Side-chain swaps in a minibinder against a PadR protein

The target is a bacterial transcription regulator PadR N-terminal domain-containing protein.

Target sequence: MDINERSKFKHLTAFILVLLAEKNYSPREVKKSLLENFPGFTRDMSTVYRCLSSLEKEGLVTVDWYLPDGGAAKKIYSLTEKGWGALYEWKEDIVIRKRNFEVFLKKFENLLEGEK

Starting binder sequence: MIKDLEKLIKSSKKKYKKEKDPDARSRIAAIISKSKDFLKAIKKGASSDKIIKAGYPALDALEHHYYFTEEEELGRYVNLVYFFIKKVKKAQ

The predicted pose of the binder on its target:
């Protein structure tokens, strides 16, 4: 996995955590919500499933099992107290990233005004 | 449950030999490994806590592979393991 893939995993973690702060989700519902809420998200289901499993191993999320009518038992993920802590840490990182992007765009605008 | 797990392990080993997709092979390998641990715990009469602790990894491996394959037989094994764990928990 290259550097970009590792960076996407870190960003993916933040986005999964914030979604789980709103609702409990199955893995399929997590991917669906990511696609619906974040323009440009293009990670496959194996990557999402692997991220959720890692979060569970670290104690950031927990799994409940339930049996739907006429189907196989399935996993529902929930955010833990430790997961909330990690989400707040990610919020601080996201604030810094947003500020840096704003600086980039401002510098680009100044280049256009300064004519090159 | 012992006979069910023995059958699952046997059929999964056959599927593993034929499977060429690395992700699918990894999922099948997990089913084999975790089902063997679960079976061992049951056979030696481990405590309910130890049986449950071994059962959930097996359940997870089955559900993971079932999610991608949607094979009815896998879905039935998911439910067999789910209900067995539930029964062991209720008996505590």
């Amino acid at each position: 996995m290259d550097i970009n893939e590792r960076s996407k995993f870190k960003h993916l973690t933040a986005f999964i955590l914030v979604l789980l702060a709103e609702k409990n989700y199955s893995p399929r519902e997590v991917k669906k919500s990511l696609l619906e809420n974040f323009p440009g998200f293009t990670r496959d289901m194996s990557t999402v499933y692997r991220c959720l499993s890692s979060l569970e191993k670290e104690g950031l999320v927990t799994v409940d099992w339930y049996l739907p009518d006429g189907g196989a038992a399935k996993k529902i993920y929930s955010l833990t107290e430790k997961g909330w802590g990690a989400l707040y840490e990610w919020k601080e990182d996201i604030v810094i990233r947003k500020r840096n992007f704003e600086v980039f765009l401002k510098k680009f605008e100044n280049l256009l005004e300064g004519e090159k | 449950m012992i006979k069910d797990l023995e059958k699952l392990i046997k059929s999964s080993k056959k599927k593993y030999k034929k499977e060429k997709d690395p992700d699918a092979r990894s999922r099948i390998a997990a089913i084999i490994s975790k089902s063997k641990d679960f079976l061992k715990a049951i056979k030696k009469g481990a405590s309910s806590d130890k049986i449950i602790k071994a059962g959930y990894p097996a359940l997870d491996a089955l559900e993971h592979h079932y999610y991608f394959t949607e094979e009815e037989e896998l879905g039935r094994y998911v439910n067999l393991v789910y209900f067995f764990i539930k029964k062991v928990k209720k008996a505590q």

All structures and binding outcomes here are computed, and none has been checked by experiment.

Binder G75, on helix 4, only grazes target A72. What does G75M do to binding?

Result: Predicted binding is essentially unchanged, so the starting design remains the running best. Methionine reaches target loop residues G71 and A72, apparently to little benefit.

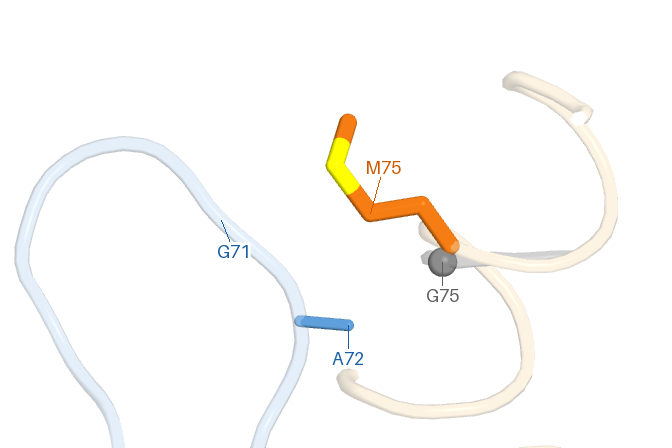
G75M beside target G71 and A72, with the old residue gray, the new one orange and target residues blue. In every panel, a dashed line is a polar contact in that particular model; only those that persist from model to model count as bonds in the text.

Binder Y67, on helix 3, rests against target R28 and M45. If I introduce Y67I, does binding go down?

Result: No, predicted binding rises sharply, and this mutant becomes the running best. Isoleucine keeps both contacts, adds target P27 and Y49, and hydrogen-bonds to R28 through its backbone. A compact, branched side chain probably fits this largely nonpolar patch better.

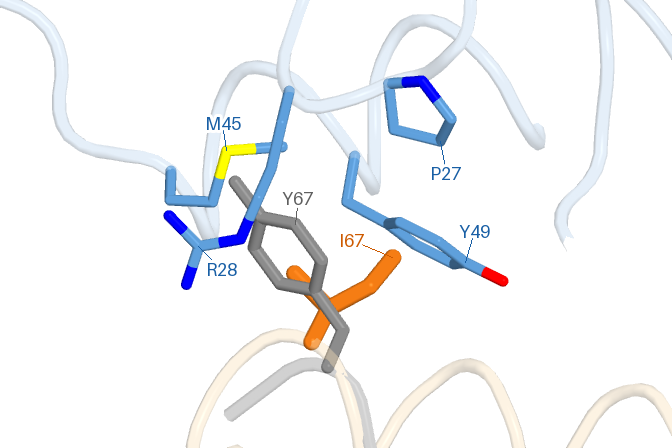
Y67I among target P27, R28, M45 and Y49.

On helix 3, binder E63 hydrogen-bonds to target Y49 and touches W65 and K75, while binder H64 leans on Y49. Will E63A with H64F let the binder engage more strongly?

Result: Yes, more strongly in the model, and both swaps are carried forward. A63 touches only target W65, F64 covers target S46 and Y49, and binder D60 takes over the hydrogen bond to Y49. Burying fewer polar groups may help, though this mutant cannot separate the swaps.

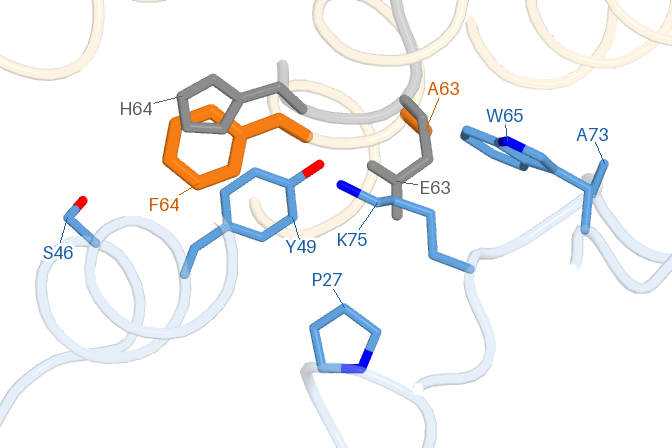
E63A and H64F near target S46, Y49, W65 and K75.

Binder D60, on helix 3, now pairs that hydrogen bond with a salt bridge to target K75. How does D60F stack up against the running best?

Result: Far behind in predicted binding, with no reliable placement on the target. Phenylalanine can make neither polar contact, which likely explains the loss.

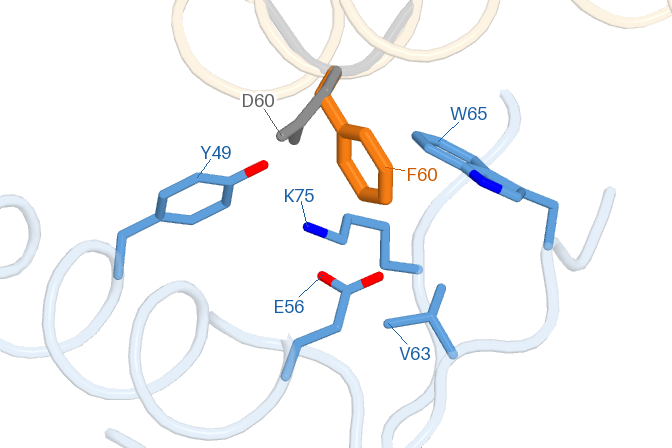
D60F laid onto the earlier pose, near target Y49, W65 and K75.

D60T puts a small polar residue at the same binder site facing target Y49 and K75. Is this mutant a weaker or stronger partner?

Result: Much weaker, the prediction suggests, again without a dependable bound structure. Polarity alone seems insufficient, pointing to a need for aspartate's charge and reach.

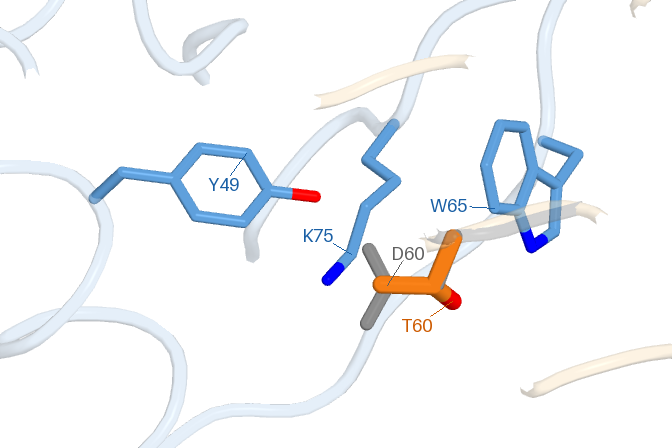
D60T laid onto the earlier pose, near target Y49, W65 and K75.

Binder I67 contacts target P27, M45 and Y49, and its backbone bonds to R28. What does the reversal I67Y do?

Result: It impairs predicted binding, so I67 stays. Tyrosine touches only target R28 and M45, its ring presumably too bulky to settle as closely.

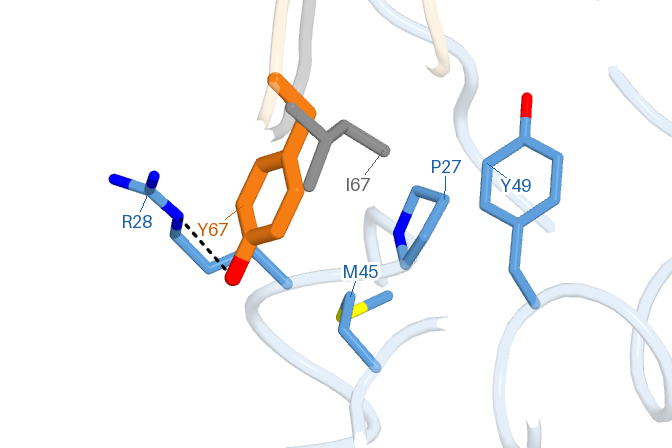
I67Y among target P27, R28, M45 and Y49.

Binder L59, on helix 3, lies against target W65, and binder loop residue E70 forms a salt bridge with target R28. If I introduce L59A and E70R, does binding go down?

Result: Yes, predicted binding drops steeply. A59 still touches W65, but R70 puts a positive charge beside R28. Binder I67 loses its backbone bond to R28, and binder V78 leaves target A72. Repulsion is a plausible cause, though the smaller A59 may contribute.

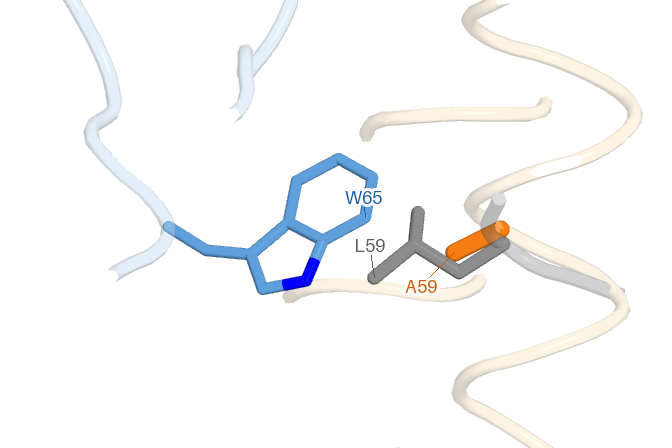
L59A beside target W65.

Will L59F, enlarging the binder leucine that meets target W65, give stronger engagement?

Result: No, the binder is predicted to engage far less strongly, and its placement is uncertain. There may be no room for a rigid ring beside the tryptophan.

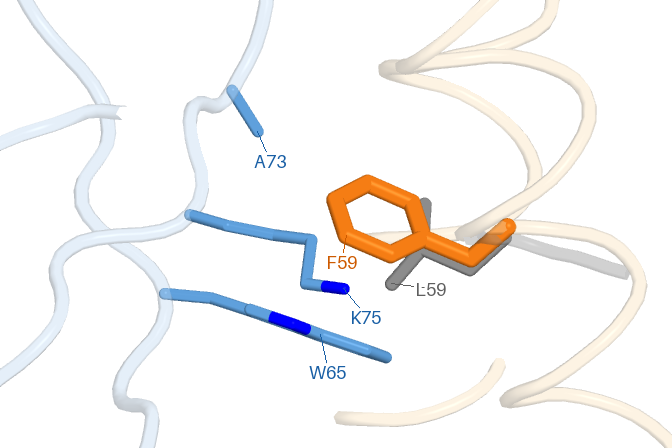
L59F near target W65, A73 and K75.

Binder N79, on helix 4, hydrogen-bonds to the backbone of target G71 and A73 and touches A72. How does N79Y compare with the running best?

Result: Far behind by prediction, with no trustworthy pose. Asparagine's small amide can both donate and accept backbone hydrogen bonds, an arrangement tyrosine probably cannot reproduce.

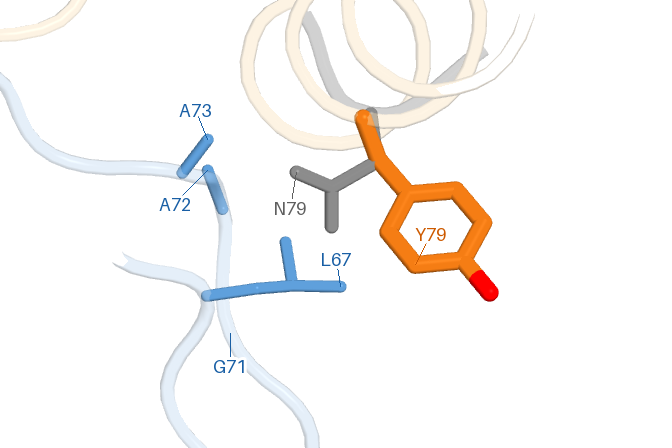
N79Y near target L67, G71, A72 and A73.

Binder Y56, on helix 3, touches target W65, while binder V78, on helix 4, sits against target A72 and A73. Do Y56W and V78Q make a weaker or stronger partner?

Result: Weaker, according to the model. W56 still meets W65, and Q78 trades nonpolar packing for a hydrogen bond to the A73 backbone. That trade or the larger ring could be responsible.

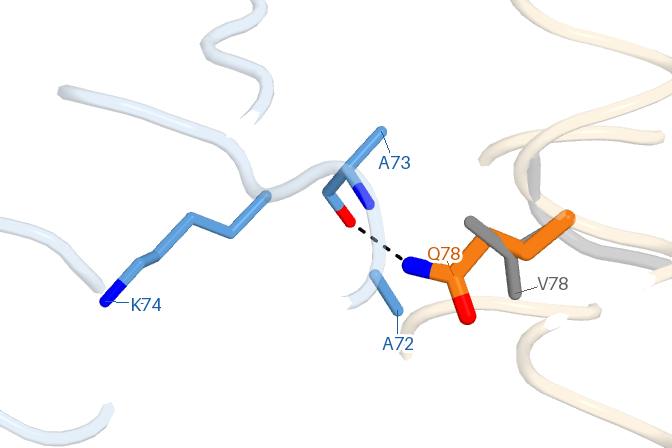
V78Q beside target A72, A73 and K74.

Binder V78 and N79 both contact the target's G71 to A73 loop. What do V78E and N79Y do together?

Result: They severely impair predicted binding, leaving no credible bound arrangement. N79Y did that alone, so the effect of V78E is unknown.

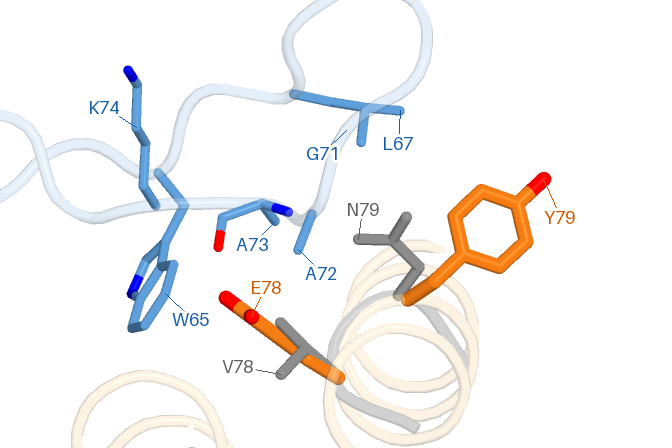
V78E and N79Y laid onto the earlier pose, near target G71, A72 and A73.

Binder Y82, on helix 4, spans target W65, L67 and A73. If I introduce Y82M, does binding go down?

Result: Yes, it is predicted to drop. Methionine keeps L67 and A73 but loses W65, suggesting that the broad ring helps bridge all three.

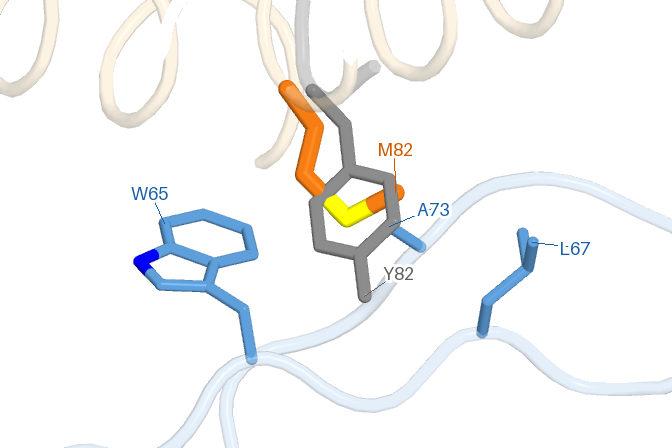
Y82M among target W65, L67 and A73.

Binder D60 bonds to target Y49 and K75, and binder I67 sits among target P27, R28, M45 and Y49. Will D60F with I67L engage the target more strongly?

Result: No, far less strongly in the prediction, which gives no convincing complex. D60F alone was enough for that, so leucine cannot be judged.

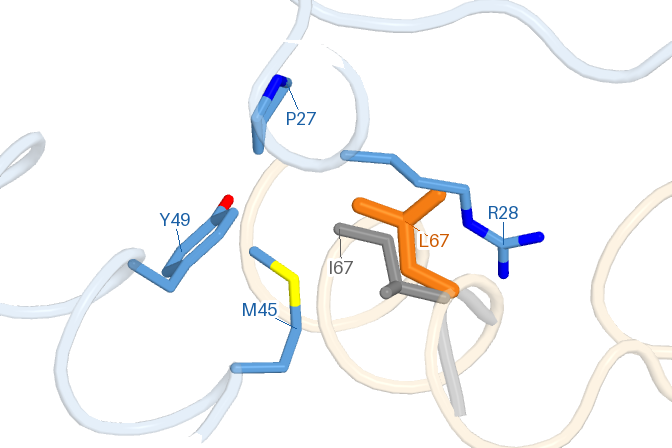
I67L laid onto the earlier pose, among target P27, R28, M45 and Y49.

V78A trims the binder valine lying against target A72 and A73. How does it stack up?

Result: Roughly level in predicted binding, so the running best keeps V78. Alanine only brushes A72, while binder N79 shifts its packing from target A72 to L67. Valine's contacts appear dispensable.

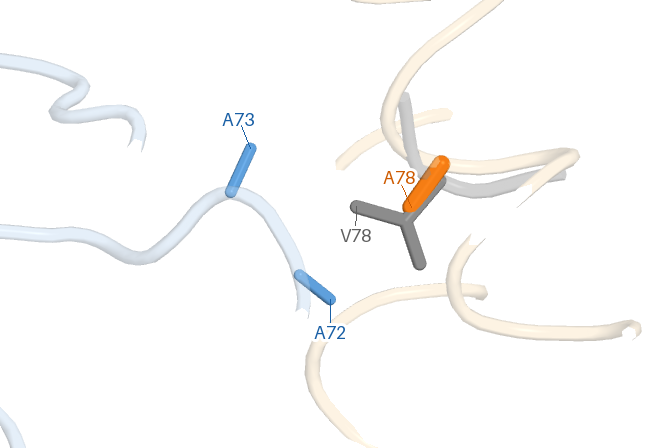
V78A beside target A72 and A73.

On helix 3, binder F64 covers target S46 and Y49, and binder F68 meets target M45 and S46. Is the mutant with F64H and F68V a weaker or stronger partner?

Result: Apparently neither, by prediction, and the running best stands. H64 hydrogen-bonds to S46 and touches Y49, while V68 keeps only S46. Binder D23 and R27 gain hydrogen bonds to S46, and D23 forms a salt bridge with target R50. The contacts alone do not explain the tie.

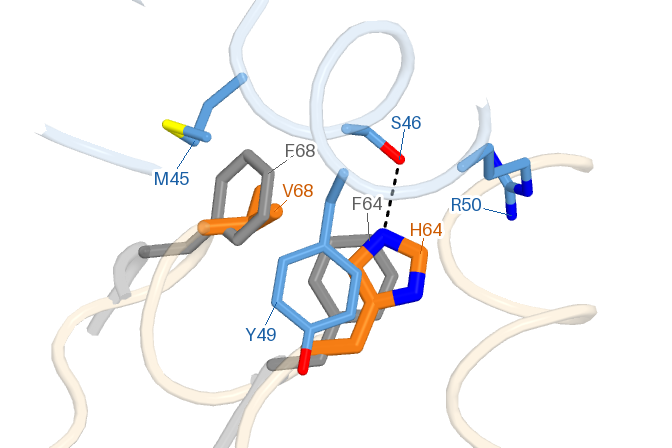
F64H and F68V near target M45, S46, Y49 and R50.

Binder D60 holds target Y49 and K75, while binder F64 lies over target S46 and Y49. What do D60Y and F64G do to binding?

Result: They greatly impair it in the model, and no reliable pose emerges. This fits the other losses of aspartate, though glycine also removes packing and may loosen the helix.

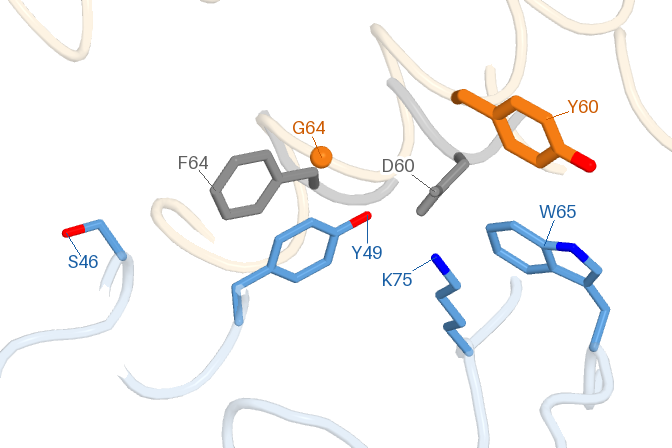
D60Y and F64G laid onto the earlier pose, near target S46, Y49, W65 and K75.

If I introduce Y82V, shortening the binder residue that spans target W65, L67 and A73, does binding go down?

Result: Yes, predicted binding falls sharply. V82 keeps W65 and L67, but both it and binder V78 lose A73, and binder Y56 leaves W65. A new hydrogen bond from binder K86 to the W65 backbone does not compensate. Tyrosine's bulk probably supports the surrounding packing.

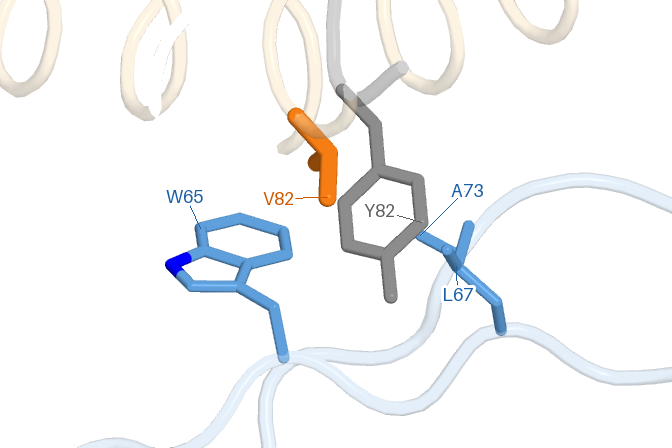
Y82V among target W65, L67 and A73.

Binder F68 rests on target M45 and S46. Will F68V alone let the binder engage more strongly?

Result: Yes, more strongly by prediction, making this the running best. V68 touches only S46, binder D23 gains a hydrogen bond to S46 and a salt bridge to target R50, and binder F64 also reaches R50. The smaller side chain may let these neighbors approach. Since the same swap with F64H only tied, phenylalanine appears preferable at 64.

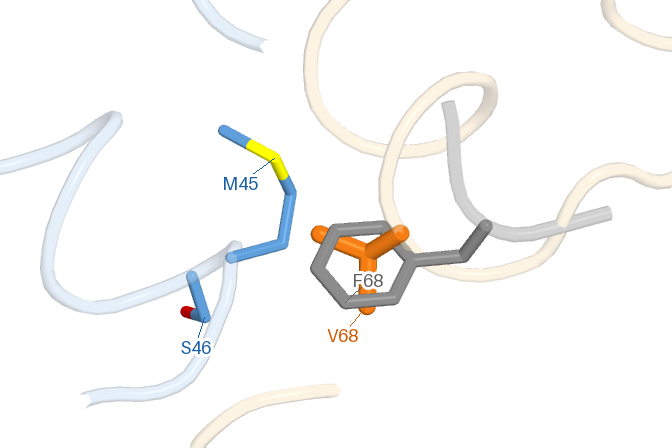
F68V beside target M45 and S46.

The best design overall carries E63A, H64F, Y67I and F68V, and is predicted to bind far better than the start, with a confidently modeled interface.

Final binder sequence: MIKDLEKLIKSSKKKYKKEKDPDARSRIAAIISKSKDFLKAIKKGASSDKIIKAGYPALDALAFHYIVTEEEELGRYVNLVYFFIKKVKKAQ

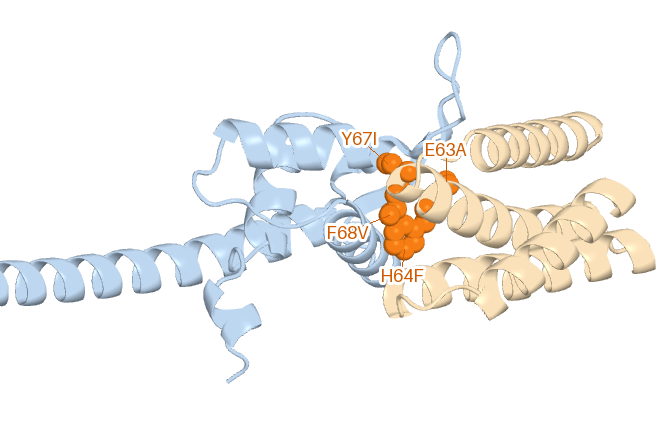
The final complex, with the target pale blue, the binder pale orange and side chains that differ from the start as orange spheres.

The predictions favor two polar anchors on the binder: aspartate at 60 for target Y49 and K75, and asparagine at 79 for the backbone of target G71 and A73. Around target W65, they favor tyrosine at binder position 82 and leucine at 59, accompanied by Y56 and A63. Against the target helices, they prefer branched I67 and V68 beside aromatic F64, with acidic binder D23 and E70 facing target R50 and R28. Binder positions 75 and 78 tolerate methionine and alanine, respectively.

The predictions argue against replacing binder D60, shrinking Y82, or placing aromatic rings at 59, 67, 68 or 79. A positive charge near target R28 also looks unfavorable, though that evidence comes from a paired swap.